Q: The target is an exosome protein from a Thorarchaeota archaeon: MPKGAAMPFIERVAARAYSRATEIVDRVRAAILNLFPEDLRDHVRTNTVRTEGYGQIPIVIVNAVISGKRIAQRTFHHLIGQMSQADRDWLSVSLDRRLDERCMLFLRVDKQEAYIGNIRLAKGPDVISVRVHIREYPRCDQEKVMRFLRETVRSVRQE

The starting design is an 86-residue minibinder: MDLIEKLLEAIEQYKGDYNEQLFLLIDFFIEEHIKPAEKNKNSPISDLINLLYIFYSQVEKGEKTEQDIKDAKEIEKKLRELLKNR

Where do they meet?

A: Mainly on the target's strands, where F106, Y18 and I61 lie among arginines such as R16, R108 and R131. The binder's second and third helices cover this face, reaching the target's helical R97 and R98 and its K123–P125 loop. All structures and outcomes here are predictions from a model, with no binding measured.

Q: Assuming the binder's D27L+Y53R variant were built, would it beat the starting design?

A: Probably not; it is predicted to fall far short. Binder D27, in helix 2, forms a salt bridge with target R108, while Y53, in helix 3, rests against target Y18, T51 and I61. The variant has no reliable pose. Removing an acid and adding a base plausibly suits this arginine-rich face badly, but neither replacement can be blamed alone.

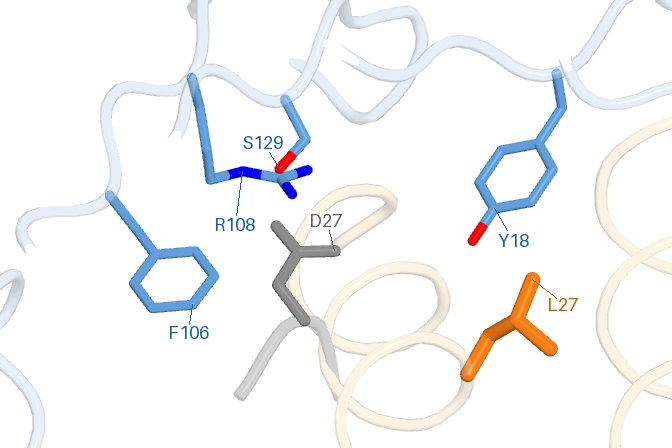
D27L overlaid on the earlier pose near target F106 and R108, with the old side chain gray, the new one orange and target residues blue. Dashes in these pictures mark polar contacts in a single prediction; some don't hold up in repeat predictions, and the text doesn't count them.

Q: How does L24W look for binding?

A: Very poor; predicted binding deteriorates sharply. Binder L24, in helix 2, lies against target R108, and with tryptophan the model finds no convincing arrangement. The spot may demand a close fit to leucine's shape.

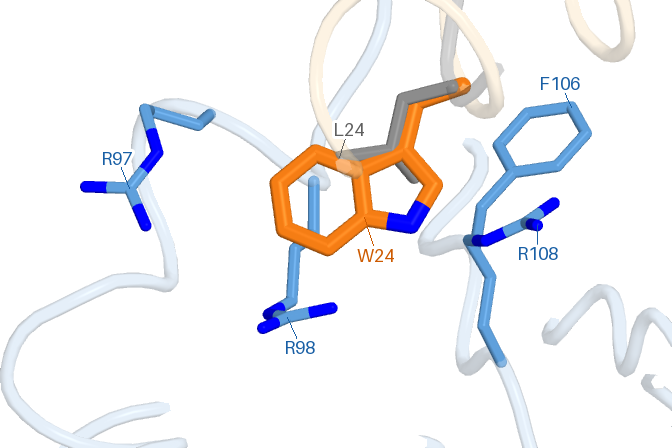
L24W overlaid on the earlier pose, beside target R98, F106 and R108.

Q: Does Q21E+F23Y disrupt association with the target?

A: No, predicted association is essentially unaffected. In binder helix 2, glutamate 21 only grazes target R97, where glutamine packed. Tyrosine 23 keeps phenylalanine's contact with target R108 and adds P125. Placing an acid near an arginine does not guarantee a salt bridge.

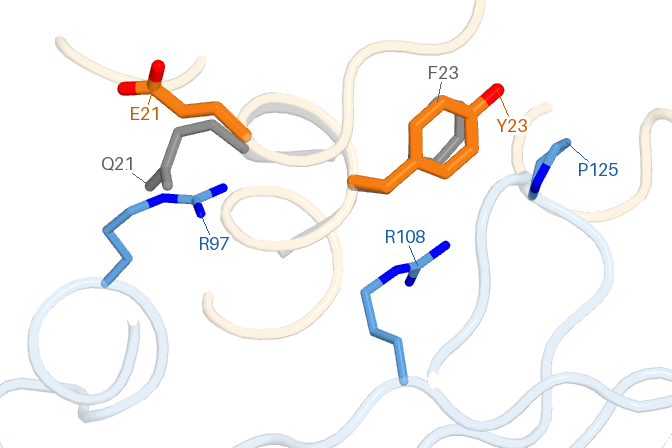
Q21E+F23Y with target R97, R108 and P125.

Q: Where does E20W land relative to the current lead, still the starting design?

A: Far below it in the predictions. Binder E20, in helix 2, pairs with target R98 and touches R108. Tryptophan lies against target W90, R97 and R98, but that packing apparently cannot repay the lost salt bridge.

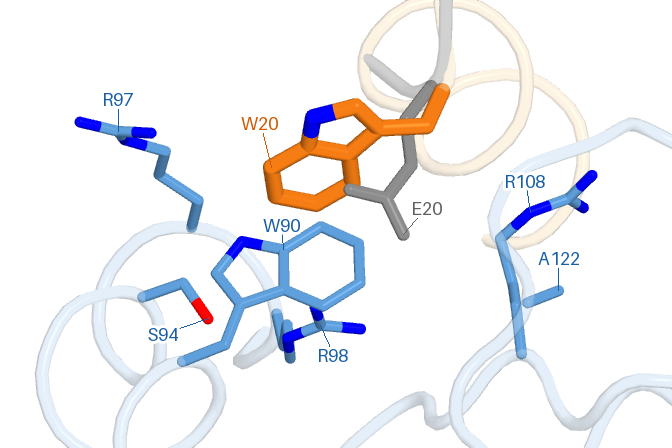
E20W among target W90, R97, R98 and R108.

Q: If the binder carried E60Y, would binding get stronger?

A: No, it is expected to stay about the same. E60, in the binder loop after helix 3, bridges to target K111 but sits close to the like-charged D126. Tyrosine gives up both and merely brushes target R20, so the lost attraction and repulsion may cancel.

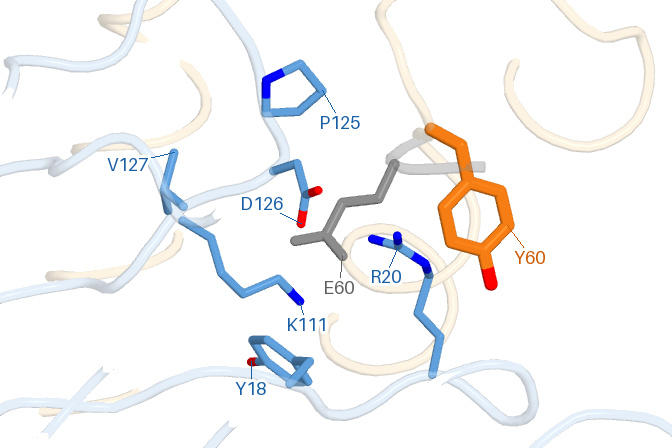
E60Y near target R20, K111 and D126.

Q: What does Y18A do to binding?

A: Decline, and the predicted drop is large. The binder's loop residue Y18 hydrogen-bonds to target R108 and the G124 backbone, and lies along K123–P125. Alanine makes no lasting contact, and binder D27 and Y56 also lose their bonds to R108. Position 18 seems to need a side chain that engages this patch.

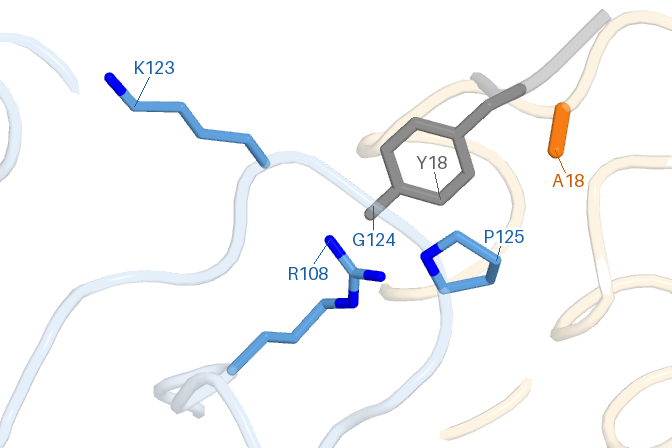
Y18A beside target R108, K123, G124 and P125.

Q: Would F28Q+D71S beat the current lead?

A: Probably not; they are predicted to be even. Binder F28, in helix 2, touches target R98, D100 and F106, and glutamine retains only F106. In helix 4, serine loses D71's hydrogen bond to target Y54. The surrendered contacts appear dispensable.

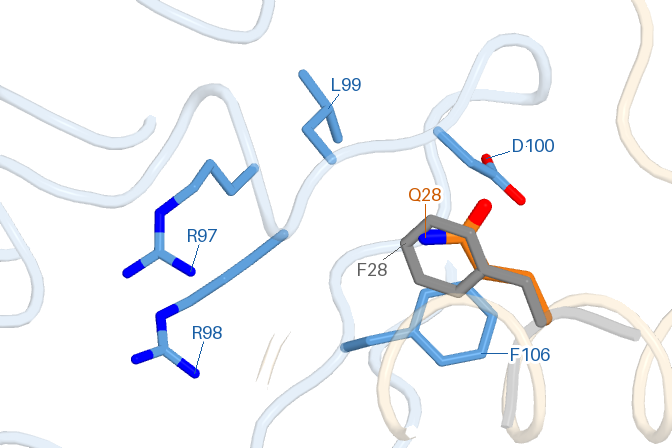
F28Q with target R98, D100 and F106.

Q: What is the outlook for E60A?

A: Promising: predicted binding improves, and this variant becomes the current lead. Alanine loses the salt bridge to target K111 but still touches D126, now without a clash of charges. That relief may help, though tyrosine also removed the charge and gained nothing, so retaining the D126 contact may matter too.

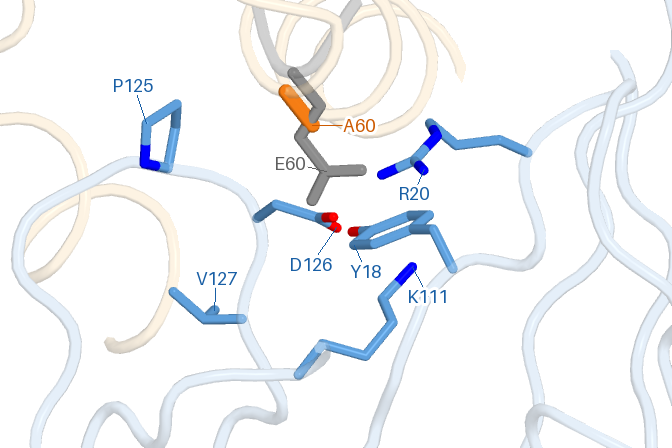
E60A near target K111, P125 and D126.

Q: Does A60K disrupt association?

A: Yes, the model has it weakening. Lysine gives up alanine's contact with target D126 and only skims R20 and P125. Binder S57 and K61 pick up contacts nearby, so the contacts do not fully explain the decline. Alanine stays.

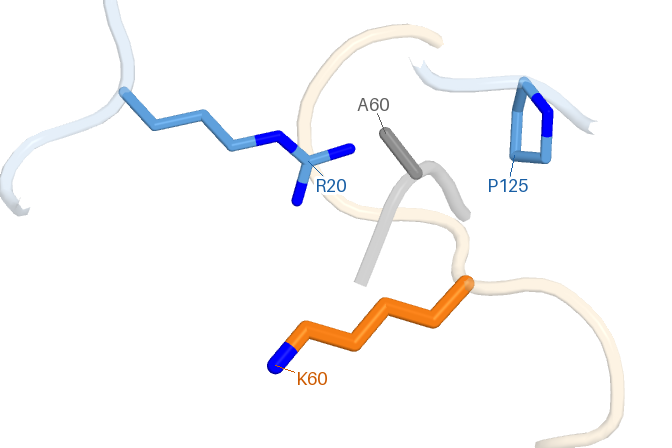
A60K near target R20 and P125, with the old binder overlaid on the new pose.

Q: Where does E74D+K78Y land?

A: On par with the current lead, by prediction. Both positions are in binder helix 4, and neither holds a stable contact with the target before or after, which probably explains the indifference.

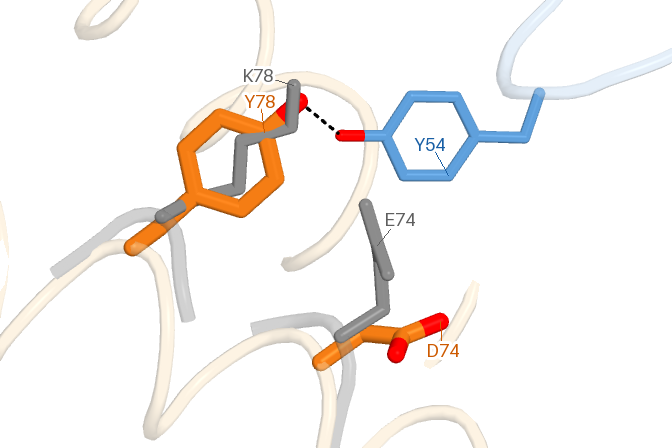
E74D+K78Y, shown with target Y54.

Q: With L24T, would binding get stronger?

A: No, it is expected to weaken greatly. In the current lead, binder L24 nestles against target R98 and R108; threonine leaves no trustworthy pose. Since a larger residue and a smaller, more polar one both fare badly, leucine's size and hydrophobicity seem well matched to the arginines' carbon stems.

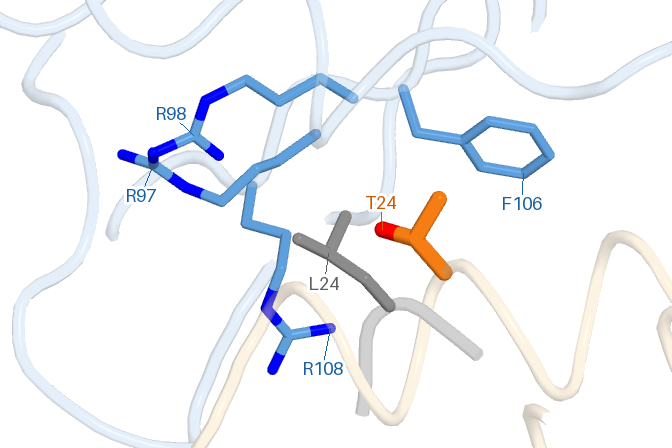
L24T overlaid on the earlier pose, beside target R98, F106 and R108.

Q: A verdict on the consequence of Y53H?

A: Improvement, as computed. Histidine preserves tyrosine's packing against target Y18, T51 and I61 and adds a hydrogen bond to that Y18. Binder S57 also settles against it. A compact ring with a suitably placed nitrogen likely fits better here. The current lead now carries Y53H+E60A.

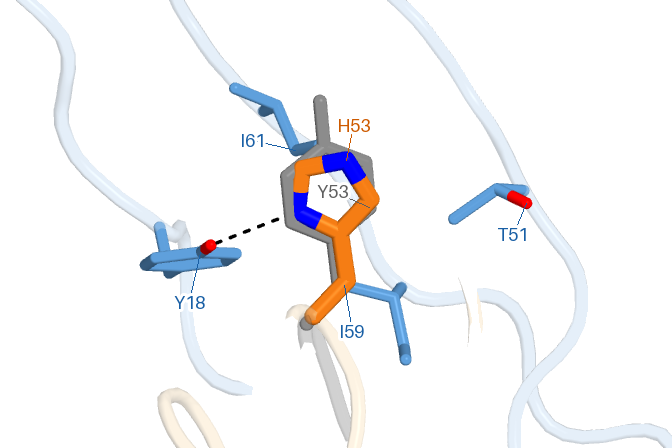
Y53H with target Y18, T51, I59 and I61.

Q: If E31D were built, would it outdo the current lead?

A: Probably not; the model puts them level. At this helix 2 position, the shorter acid loses target M104 but keeps F106 and the salt bridge to R131, while binder E32 gains a bridge to target R102. Either acid seems to serve.

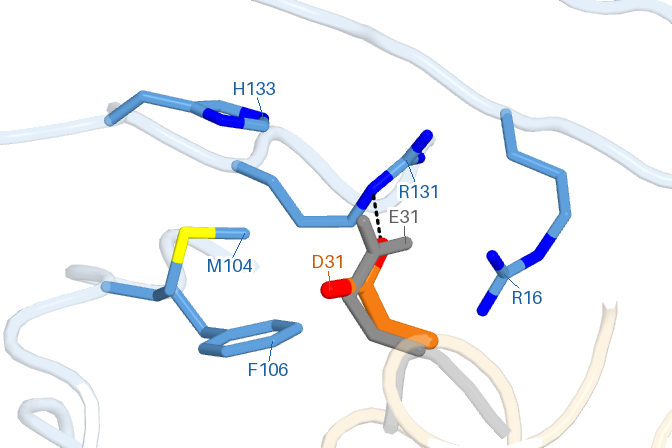
E31D with target M104, F106 and R131.

Q: How does Y18D look?

A: Unremarkable, with predicted binding about unchanged. Aspartate loses much of the ring's contact with the target loop, but still touches G124 and forms a salt bridge with R108. Binder D27 and Y56 lose their bonds to R108, as they did with alanine, so the new bridge may be what compensates. Tyrosine stays.

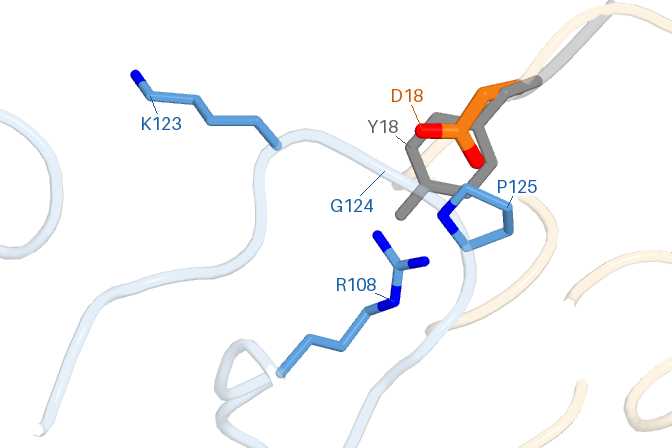
Y18D beside target R108, G124 and P125.

Q: Does D27S disrupt association?

A: Yes, severely, according to the prediction. Binder D27 bridges to target R108, hydrogen-bonds to S129 and touches F106; with serine, no dependable pose emerges. This replacement comes alone, and it suggests that a small polar group cannot stand in for the charge.

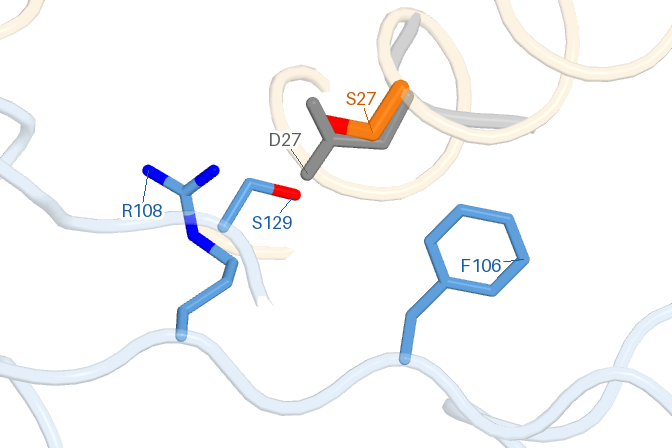
D27S overlaid on the earlier pose, near target F106, R108 and S129.

Q: Where does Y56E+A60R land?

A: Above the current lead in the predictions, so it takes over. Binder Y56, in helix 3, touched target Y18 and V127 and hydrogen-bonded to R108. Glutamate forms salt bridges with target R16 and R108 and a hydrogen bond to target Y18, while the binder's own Y18 lets go of R108. Arginine 60 leaves target D126 and sits near the like-charged R20, although binder V59 gains a backbone bond to R20. The acid is the more obvious chemical match, but neither replacement is tested alone.

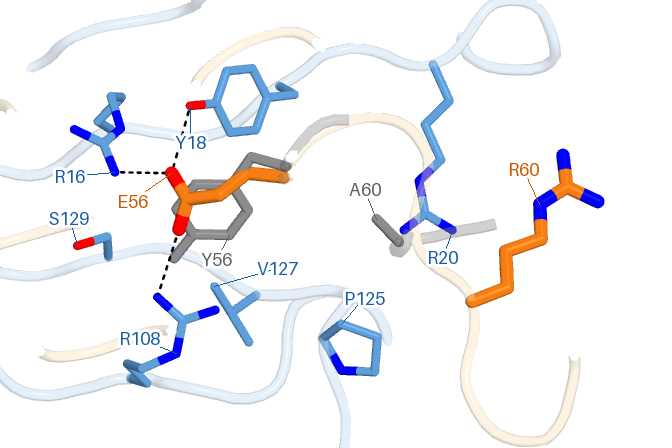
Y56E+A60R with target R16, Y18, R20 and R108.

Q: Which design is best overall?

A: That last variant, which is Y53H+Y56E+E60R relative to the start. It has a confidently modelled interface and is predicted to bind far better than the starting design.

Its sequence is: MDLIEKLLEAIEQYKGDYNEQLFLLIDFFIEEHIKPAEKNKNSPISDLINLLHIFESQVRKGEKTEQDIKDAKEIEKKLRELLKNR

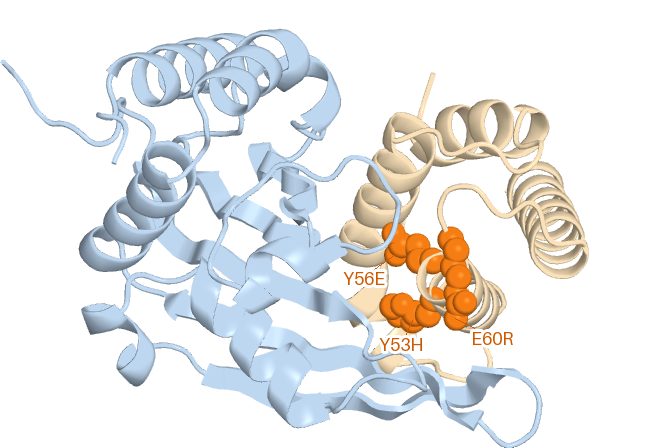
The final complex, with the target pale blue, the binder pale orange and side chains that differ from the start as orange spheres.

Q: What does this target want from a binder?

A: The predictions favor acids facing its arginines, with closely fitted packing between them. On the binder, that means E20 for target R98, D27 for R108 and R16, and either acid at 31 for R131. E56 joins that network, though its benefit is seen only alongside R60.

They also favor leucine at binder position 24, histidine at 53 against target Y18, and a residue at 18 that can engage the target's R108 and G124 region, such as tyrosine or aspartate. Binder positions 21, 23, 28, 71, 74 and 78 tolerate the pairs tried. Position 60 follows no simple charge rule, with alanine the only single replacement predicted to help.

The changes to avoid are removing the acids at binder positions 20 or 27, putting a bulky or small polar residue at 24, and trimming 18 to alanine.